Designing a minibinder for NusB

The target is NusB, a transcription antitermination factor from Alphaproteobacteria.

Target sequence: MEEKKVSGYRKKSAARLAAVQVLYTKKMLDLSDEEALTNFQEHFLGKNLGESSAIKPDSAFLRLLVSGVCVRDKQLLELIEPNLIETWKIDRVDPIILNIIKCAVLEFLTFPEVDTPIIISEYLDVTHAFFDKKEVGFVNGILNKIGSIIRPSEEYNVPLN

The site is mostly helical. It offers aromatic and aliphatic side chains, including Y24, M28, L29, F40, F44 and F130, alongside charged ones such as D94, D132 and E135. The binder is an 89-residue minibinder that meets it mainly through helices 2 and 4.

Starting binder: DVEELLEELEELAEKFSSAELDFRRRQMLDFLIWVLKQLLERIPPRVAEEIVEEIVERAAEYLEEGDPRALAEFVEEVEKRLEELKREQ

A model of the two together, with the target as the first chain:
Amino acid sequence: MEEKKVSGYRKKSAARLAAVQVLYTKKMLDLSDEEALTNFQEHFLGKNLGESSAIKPDSAFLRLLVSGVCVRDKQLLELIEPNLIETWKIDRVDPIILNIIKCAVLEFLTFPEVDTPIIISEYLDVTHAFFDKKEVGFVNGILNKIGSIIRPSEEYNVPLN
Amino acid sequence: DVEELLEELEELAEKFSSAELDFRRRQMLDFLIWVLKQLLERIPPRVAEEIVEEIVERAAEYLEEGDPRALAEFVEEVEKRLEELKREQ
Repeated sequence: MEEKKVSGYRKKSAARLAAVQVLYTKKMLDLSDEEALTNFQEHFLGKNLGESSAIKPDSAFLRLLVSGVCVRDKQLLELIEPNLIETWKIDRVDPIILNIIKCAVLEFLTFPEVDTPIIISEYLDVTHAFFDKKEVGFVNGILNKIGSIIRPSEEYNVPLN
Repeated sequence: DVEELLEELEELAEKFSSAELDFRRRQMLDFLIWVLKQLLERIPPRVAEEIVEEIVERAAEYLEEGDPRALAEFVEEVEKRLEELKREQ
């Protein structure tokens, strides 16, 4: 296995987790997207990467995810909110879960080269970092639903446990 | 003594971030403590001490289970308190 190919995949996975975290700091600390990126990369990652061999996020991909969510926030909410009405209201969804869904939906819209099952699997892994089976099931259901709306030519549903 | 209480929270997080915890969960615990520190710096020290004392007492129970959700709830509670203080001005 080529080390460079595996490292690139893991750096993008790390960027997905980091994007969810940066969006959280942006909300909690009332920062601009550039302030949140800088604060996270220089003050959180810099400290932790120096103390461990954790995978450094792909910086360009991280910026694309954070900026994309911020620029398209209204569009993303318009896609997400109707799919929550049956079970949940948007003001009751955990902020971390909402950020996970926003990042995944952004990738459905703007990264056609990444297969739908890969996007869903990656963000279910991020969900497992914070939550248990119930929340993972919720995210799986909504991402499959929204993914089929945005990418109907794939007609792909991935039931994950 | 907010700083001392925050150091205690960090020690608790490290204690329960053993090899048995998922790597991503440990990263989430460290992240949430880091956000909490930044929020508490923006709150009057007297209010921050009251909040941190409650957090430390309750977080010890949840951190033994390695559940970052409890810290996220505290972060969100502190953020709500900060917004309330801003509106009073």

All structures and binding outcomes here are computed, and none is measured. Each candidate mutates the incumbent, the best binder so far, and is compared with it.

What happens with L39W and R69F together? Binder L39 packs against target M28 and L29, while R69 touches target F131 and forms salt bridges with D132 and E135.

Prediction: A large loss. W39 keeps only target M28, F69 keeps only F131, and several nearby contacts disappear. Lost charge pairing or the bulky tryptophan could be responsible.

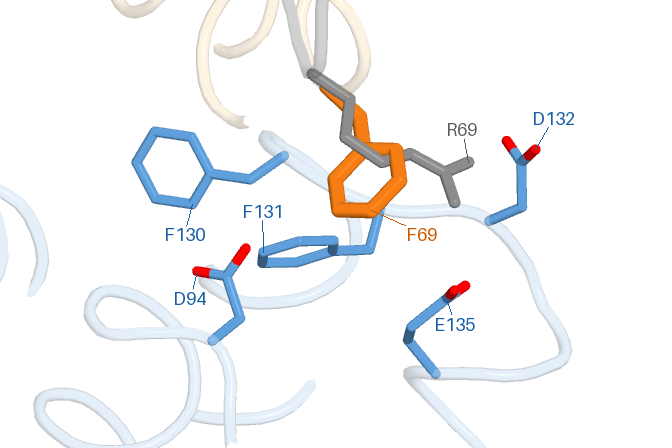
R69F near target F131, D132 and E135, with the old side chain gray, the new one orange and target residues blue. Here and below, any dashes link polar atoms that lie close in one sampled model; the description keeps to bonds found in a majority of the models.

How do F31Q and W34V fare? Binder F31 contacts target Q21, Y24, T25, F40 and F44, and W34 contacts target T25, N39, F40, H43 and F44.

Prediction: The pair greatly destabilizes the complex, and the binder cannot be placed reliably. A polar glutamine and a small valine probably cannot cover this aromatic patch, though their separate effects are unknown.

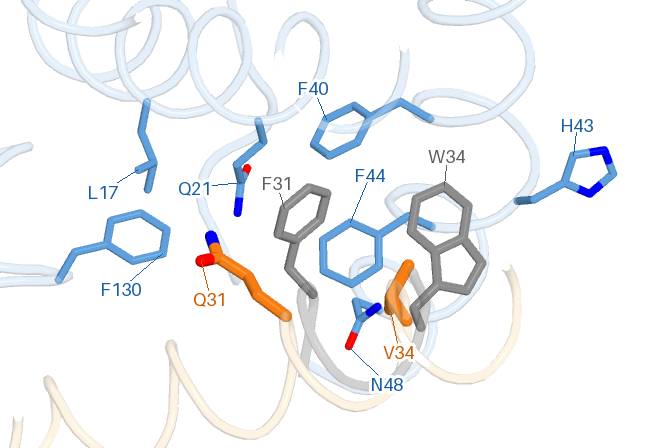
F31Q and W34V overlaid on the incumbent's pose, near target Q21, F40, H43 and F44.

What does E76H do? Binder E76 hydrogen-bonds to target Y24, rests against M28 and P95, and lies near the like-charged D94.

Prediction: No appreciable change. H76 only grazes target F130. Relief of charge repulsion may offset the lost contacts.

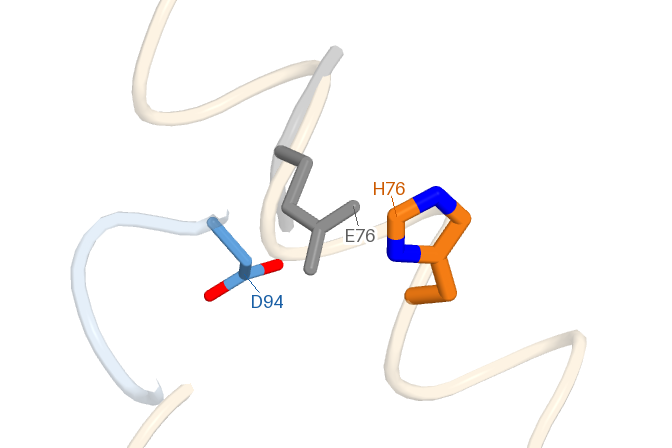
E76H near target D94, with the old binder overlaid on the new pose.

Does R25K make a difference? Binder R25 touches target A129, hydrogen-bonds to the F131 backbone and pairs with D132.

Prediction: Binding stays about level. K25 retains only the contact with target A129, suggesting that the arginine's polar links add little.

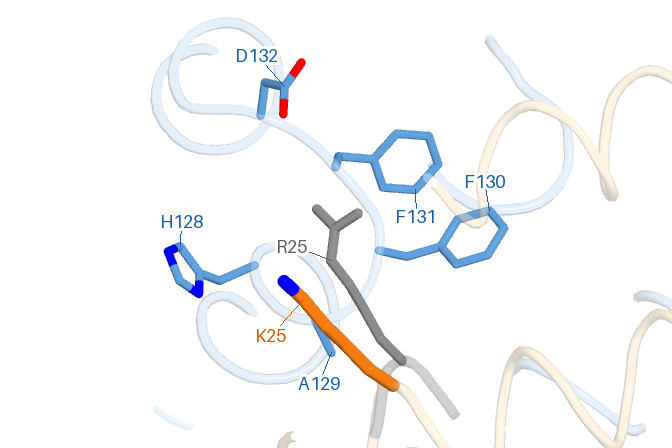
R25K beside target A129, F131 and D132.

What follows from M28D with R42I? Binder M28 sits among target L17, Q21, A129 and F130. Binder R42 lies against target L29 and hydrogen-bonds to its backbone.

Prediction: This is expected to be a much weaker binder, and no dependable pose emerges. Placing a charge in a largely nonpolar pocket is probably costly, but isoleucine also cannot make arginine's side-chain hydrogen bond.

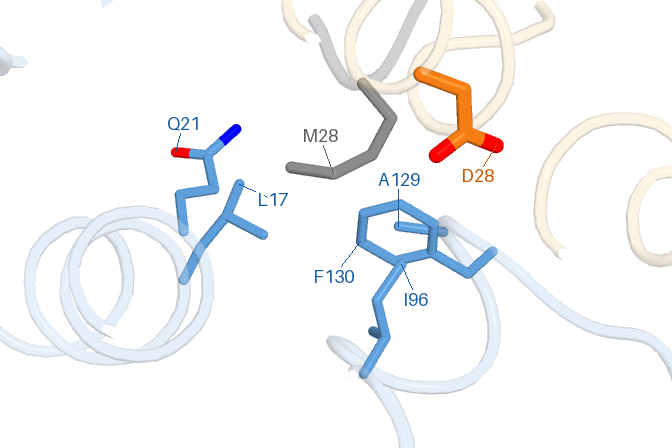
M28D overlaid on the incumbent's pose, near target L17, Q21, A129 and F130.

What about F23M, at a binder residue whose only partner is target A54?

Prediction: Neither gain nor loss. M23 makes no lasting target contact, so the packing against A54 looks dispensable.

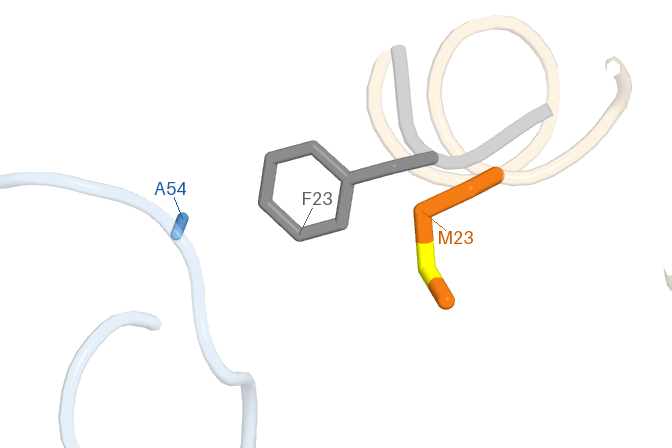
F23M with target A54.

How does M28Y fare, putting a ring where the binder's methionine meets target L17, Q21, A129 and F130?

Prediction: Stability is about the same, although the pose shifts. Y28 packs against target I96 and F130, and binder L82 and K86 reach target Y24 and M28, respectively. These new contacts may compensate for those given up.

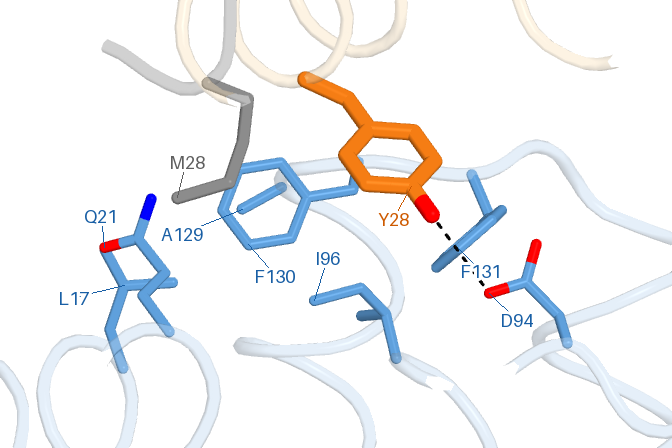
M28Y among target L17, Q21, I96, A129 and F130.

What if R25K is combined with L32M? Binder R25 engages target A129, F131 and D132, while L32 packs against target Y24 and F130.

Prediction: The candidate is on a par with the incumbent. K25 just brushes target A129, while M32 keeps both of leucine's partners and adds I96. A flexible hydrophobic side chain seems an adequate substitute here.

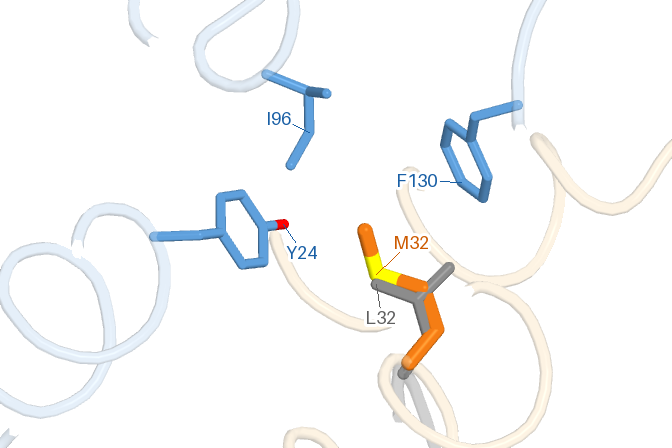
L32M beside target Y24, I96 and F130.

What comes of F23N, which puts a small polar side chain where the binder's phenylalanine touches target A54?

Prediction: The mutation stabilizes the complex, and this candidate becomes the incumbent. N23 has no steady partner on the target, but neither does methionine at this position, so the contacts do not explain the gain.

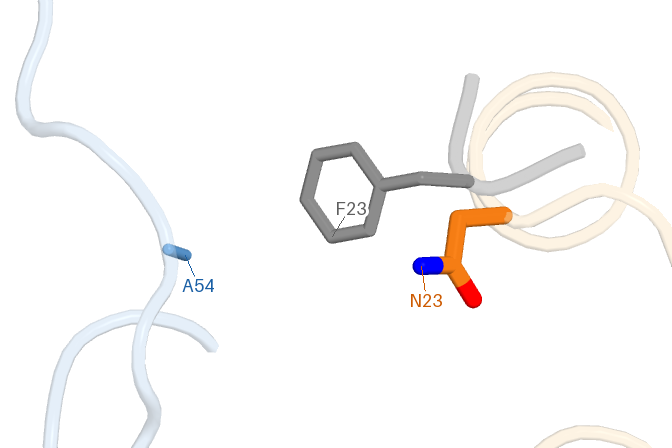
F23N with target A54.

With N23 carried forward, what does A72I do? Binder A72 makes only glancing contact with target Y24 and I96.

Prediction: Essentially no change. I72 packs against target I96, F130 and F131, but binder L32 loses contact with target Y24. The added bulk may simply trade one contact for others.

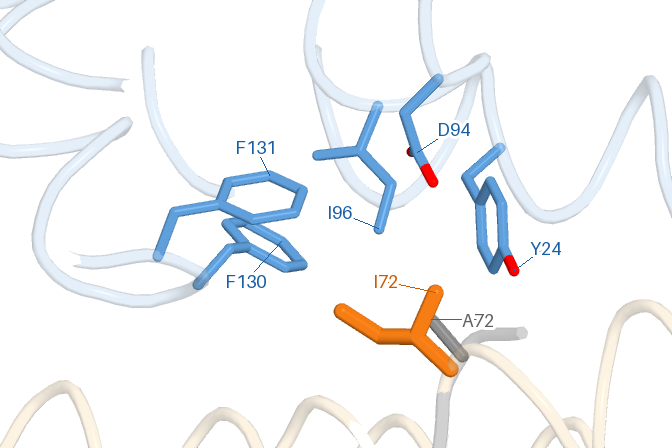
A72I among target Y24, I96, F130 and F131.

How do Q27R and E79K behave together? In the incumbent, Q27 lightly touches target L17, Q21 and F44, and E79 rests on target M28.

Prediction: Binding is comparable. R27 finds no stable partner, while K79 still packs against target M28. Neither new positive charge forms a salt bridge with the target.

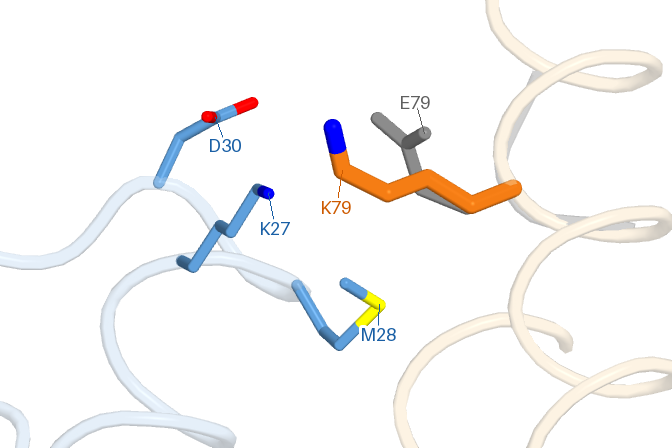
E79K near target K27, M28 and D30.

And E79K alone, reversing the charge of the binder residue that rests on target M28?

Prediction: A loss. K79 keeps its packing and even adds a hydrogen bond to the target M28 backbone and a salt bridge with target D30. These contacts explain neither the loss nor its absence when Q27R is present. More polar links need not mean a better design.

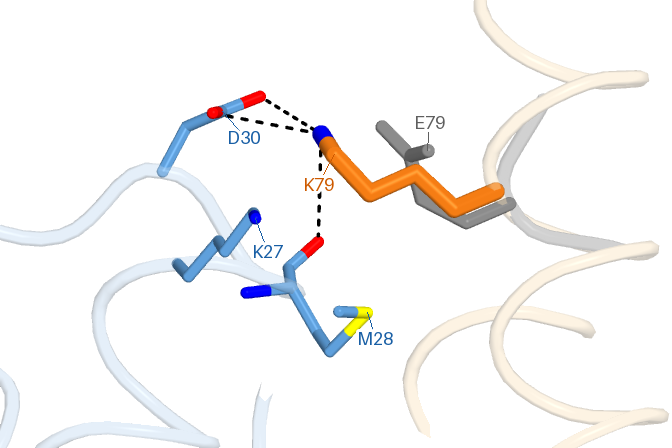
E79K on its own, near target K27, M28 and D30.

What is the effect of R25H? In the incumbent, R25 hydrogen-bonds to the target F131 backbone and forms a salt bridge with D132.

Prediction: The complex is about as stable as before. H25 packs against target H128 and A129 and hydrogen-bonds to their backbones. As with lysine, the bridge to D132 appears optional.

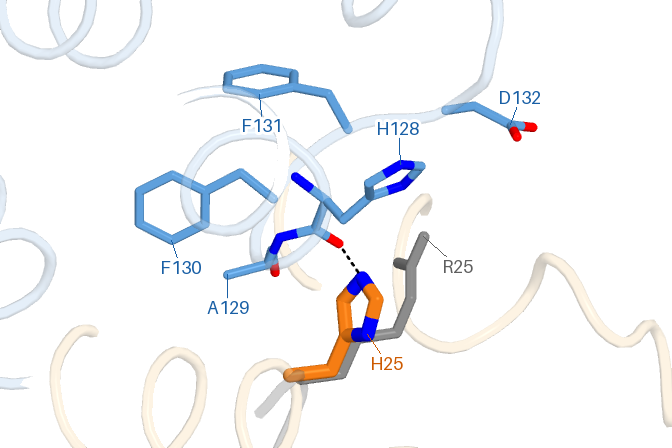
R25H beside target H128, A129, F131 and D132.

Where do E10A and R25Q lead? Binder E10, on helix 1, forms a salt bridge with target K47, and R25 links to target F131 and D132.

Prediction: Together they destabilize the complex. A10 loses touch with the target, and Q25 merely packs against target A129. Since other replacements of R25 are tolerated, the missing bridge to K47 is a plausible cause, but neither mutation is tested alone.

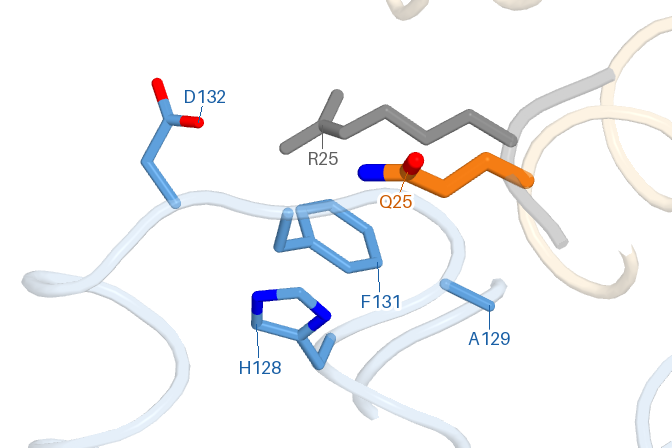
R25Q beside target H128, A129, F131 and D132.

What does R69K do? In the incumbent, R69 lies against target F131 and pairs with E135.

Prediction: No clear difference. K69 keeps its positive charge but holds no steady target contact, while binder R25 gains a hydrogen bond to the target H128 backbone. The contacts of R69 therefore seem expendable.

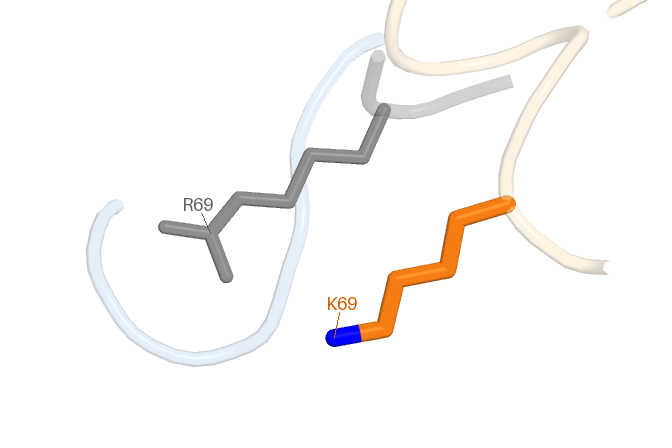
R69K, with the old binder overlaid on the new pose and no target residue near enough to draw.

What if R69K is paired with F74L? Binder R69 contacts target F131 and E135, whereas F74, also on helix 4, has no regular contact with the target.

Prediction: This candidate is expected to be a stronger binder and becomes the incumbent. K69 packs against target F131, pairs with E135 and adds a backbone-to-backbone hydrogen bond with F130. Binder R25 again bonds to the target H128 backbone, and L74 stays off the interface. Because R69K alone is neutral, F74L seems to contribute, perhaps by adjusting how helix 4 sits, though it may need K69 to do so.

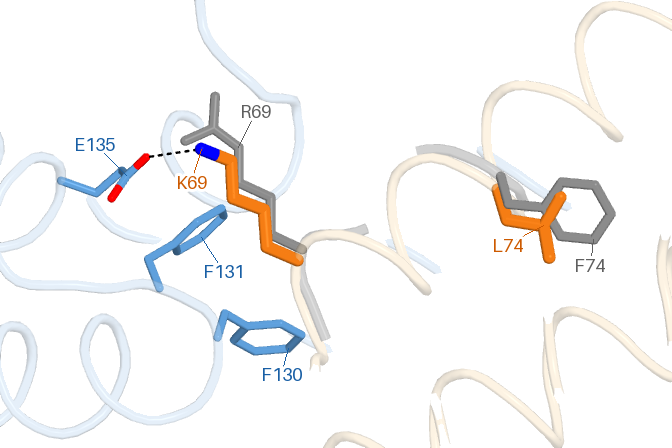
R69K and F74L, with target F130, F131 and E135.

The best design overall carries F23N, R69K and F74L. It has a confidently modelled interface and is predicted to bind far better than the starting binder.

Final binder: DVEELLEELEELAEKFSSAELDNRRRQMLDFLIWVLKQLLERIPPRVAEEIVEEIVERAAEYLEEGDPKALAELVEEVEKRLEELKREQ

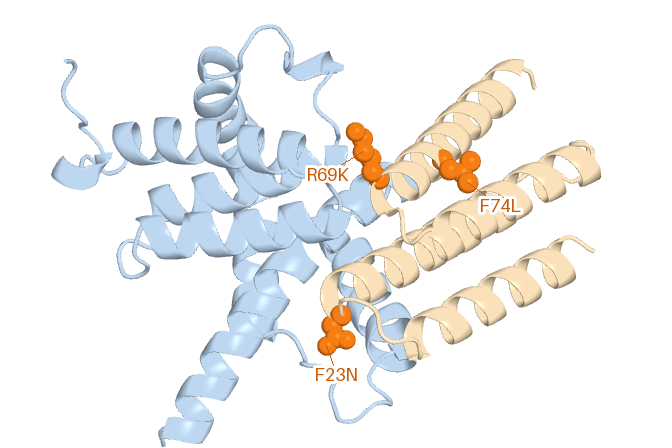
The final complex, with the target pale blue, the binder pale orange and side chains that differ from the start as orange spheres.

The predictions favor a hydrophobic face on binder helix 2. Large aromatics at 31 and 34 cover the target patch around F40 and F44. Methionine at 28 fits between target L17 and F130, with tyrosine tolerated in a shifted pose, and leucine or methionine at 32 meets target Y24 and F130. Binder L39 and R42 hold target L29, while V35 and V75 rest on target M28.

At the edges, the predictions favor asparagine at binder position 23, lysine at 69 together with leucine at 74, and, tentatively, glutamate at 10 facing target K47. Positions 25, 72 and 76 allow some variation. They argue against E79K alone and against E10A with R25Q. The largest predicted losses come from replacing both central aromatics with smaller residues, from M28D with R42I, and from L39W with R69F, although none of these pairs reveals how much each mutation costs.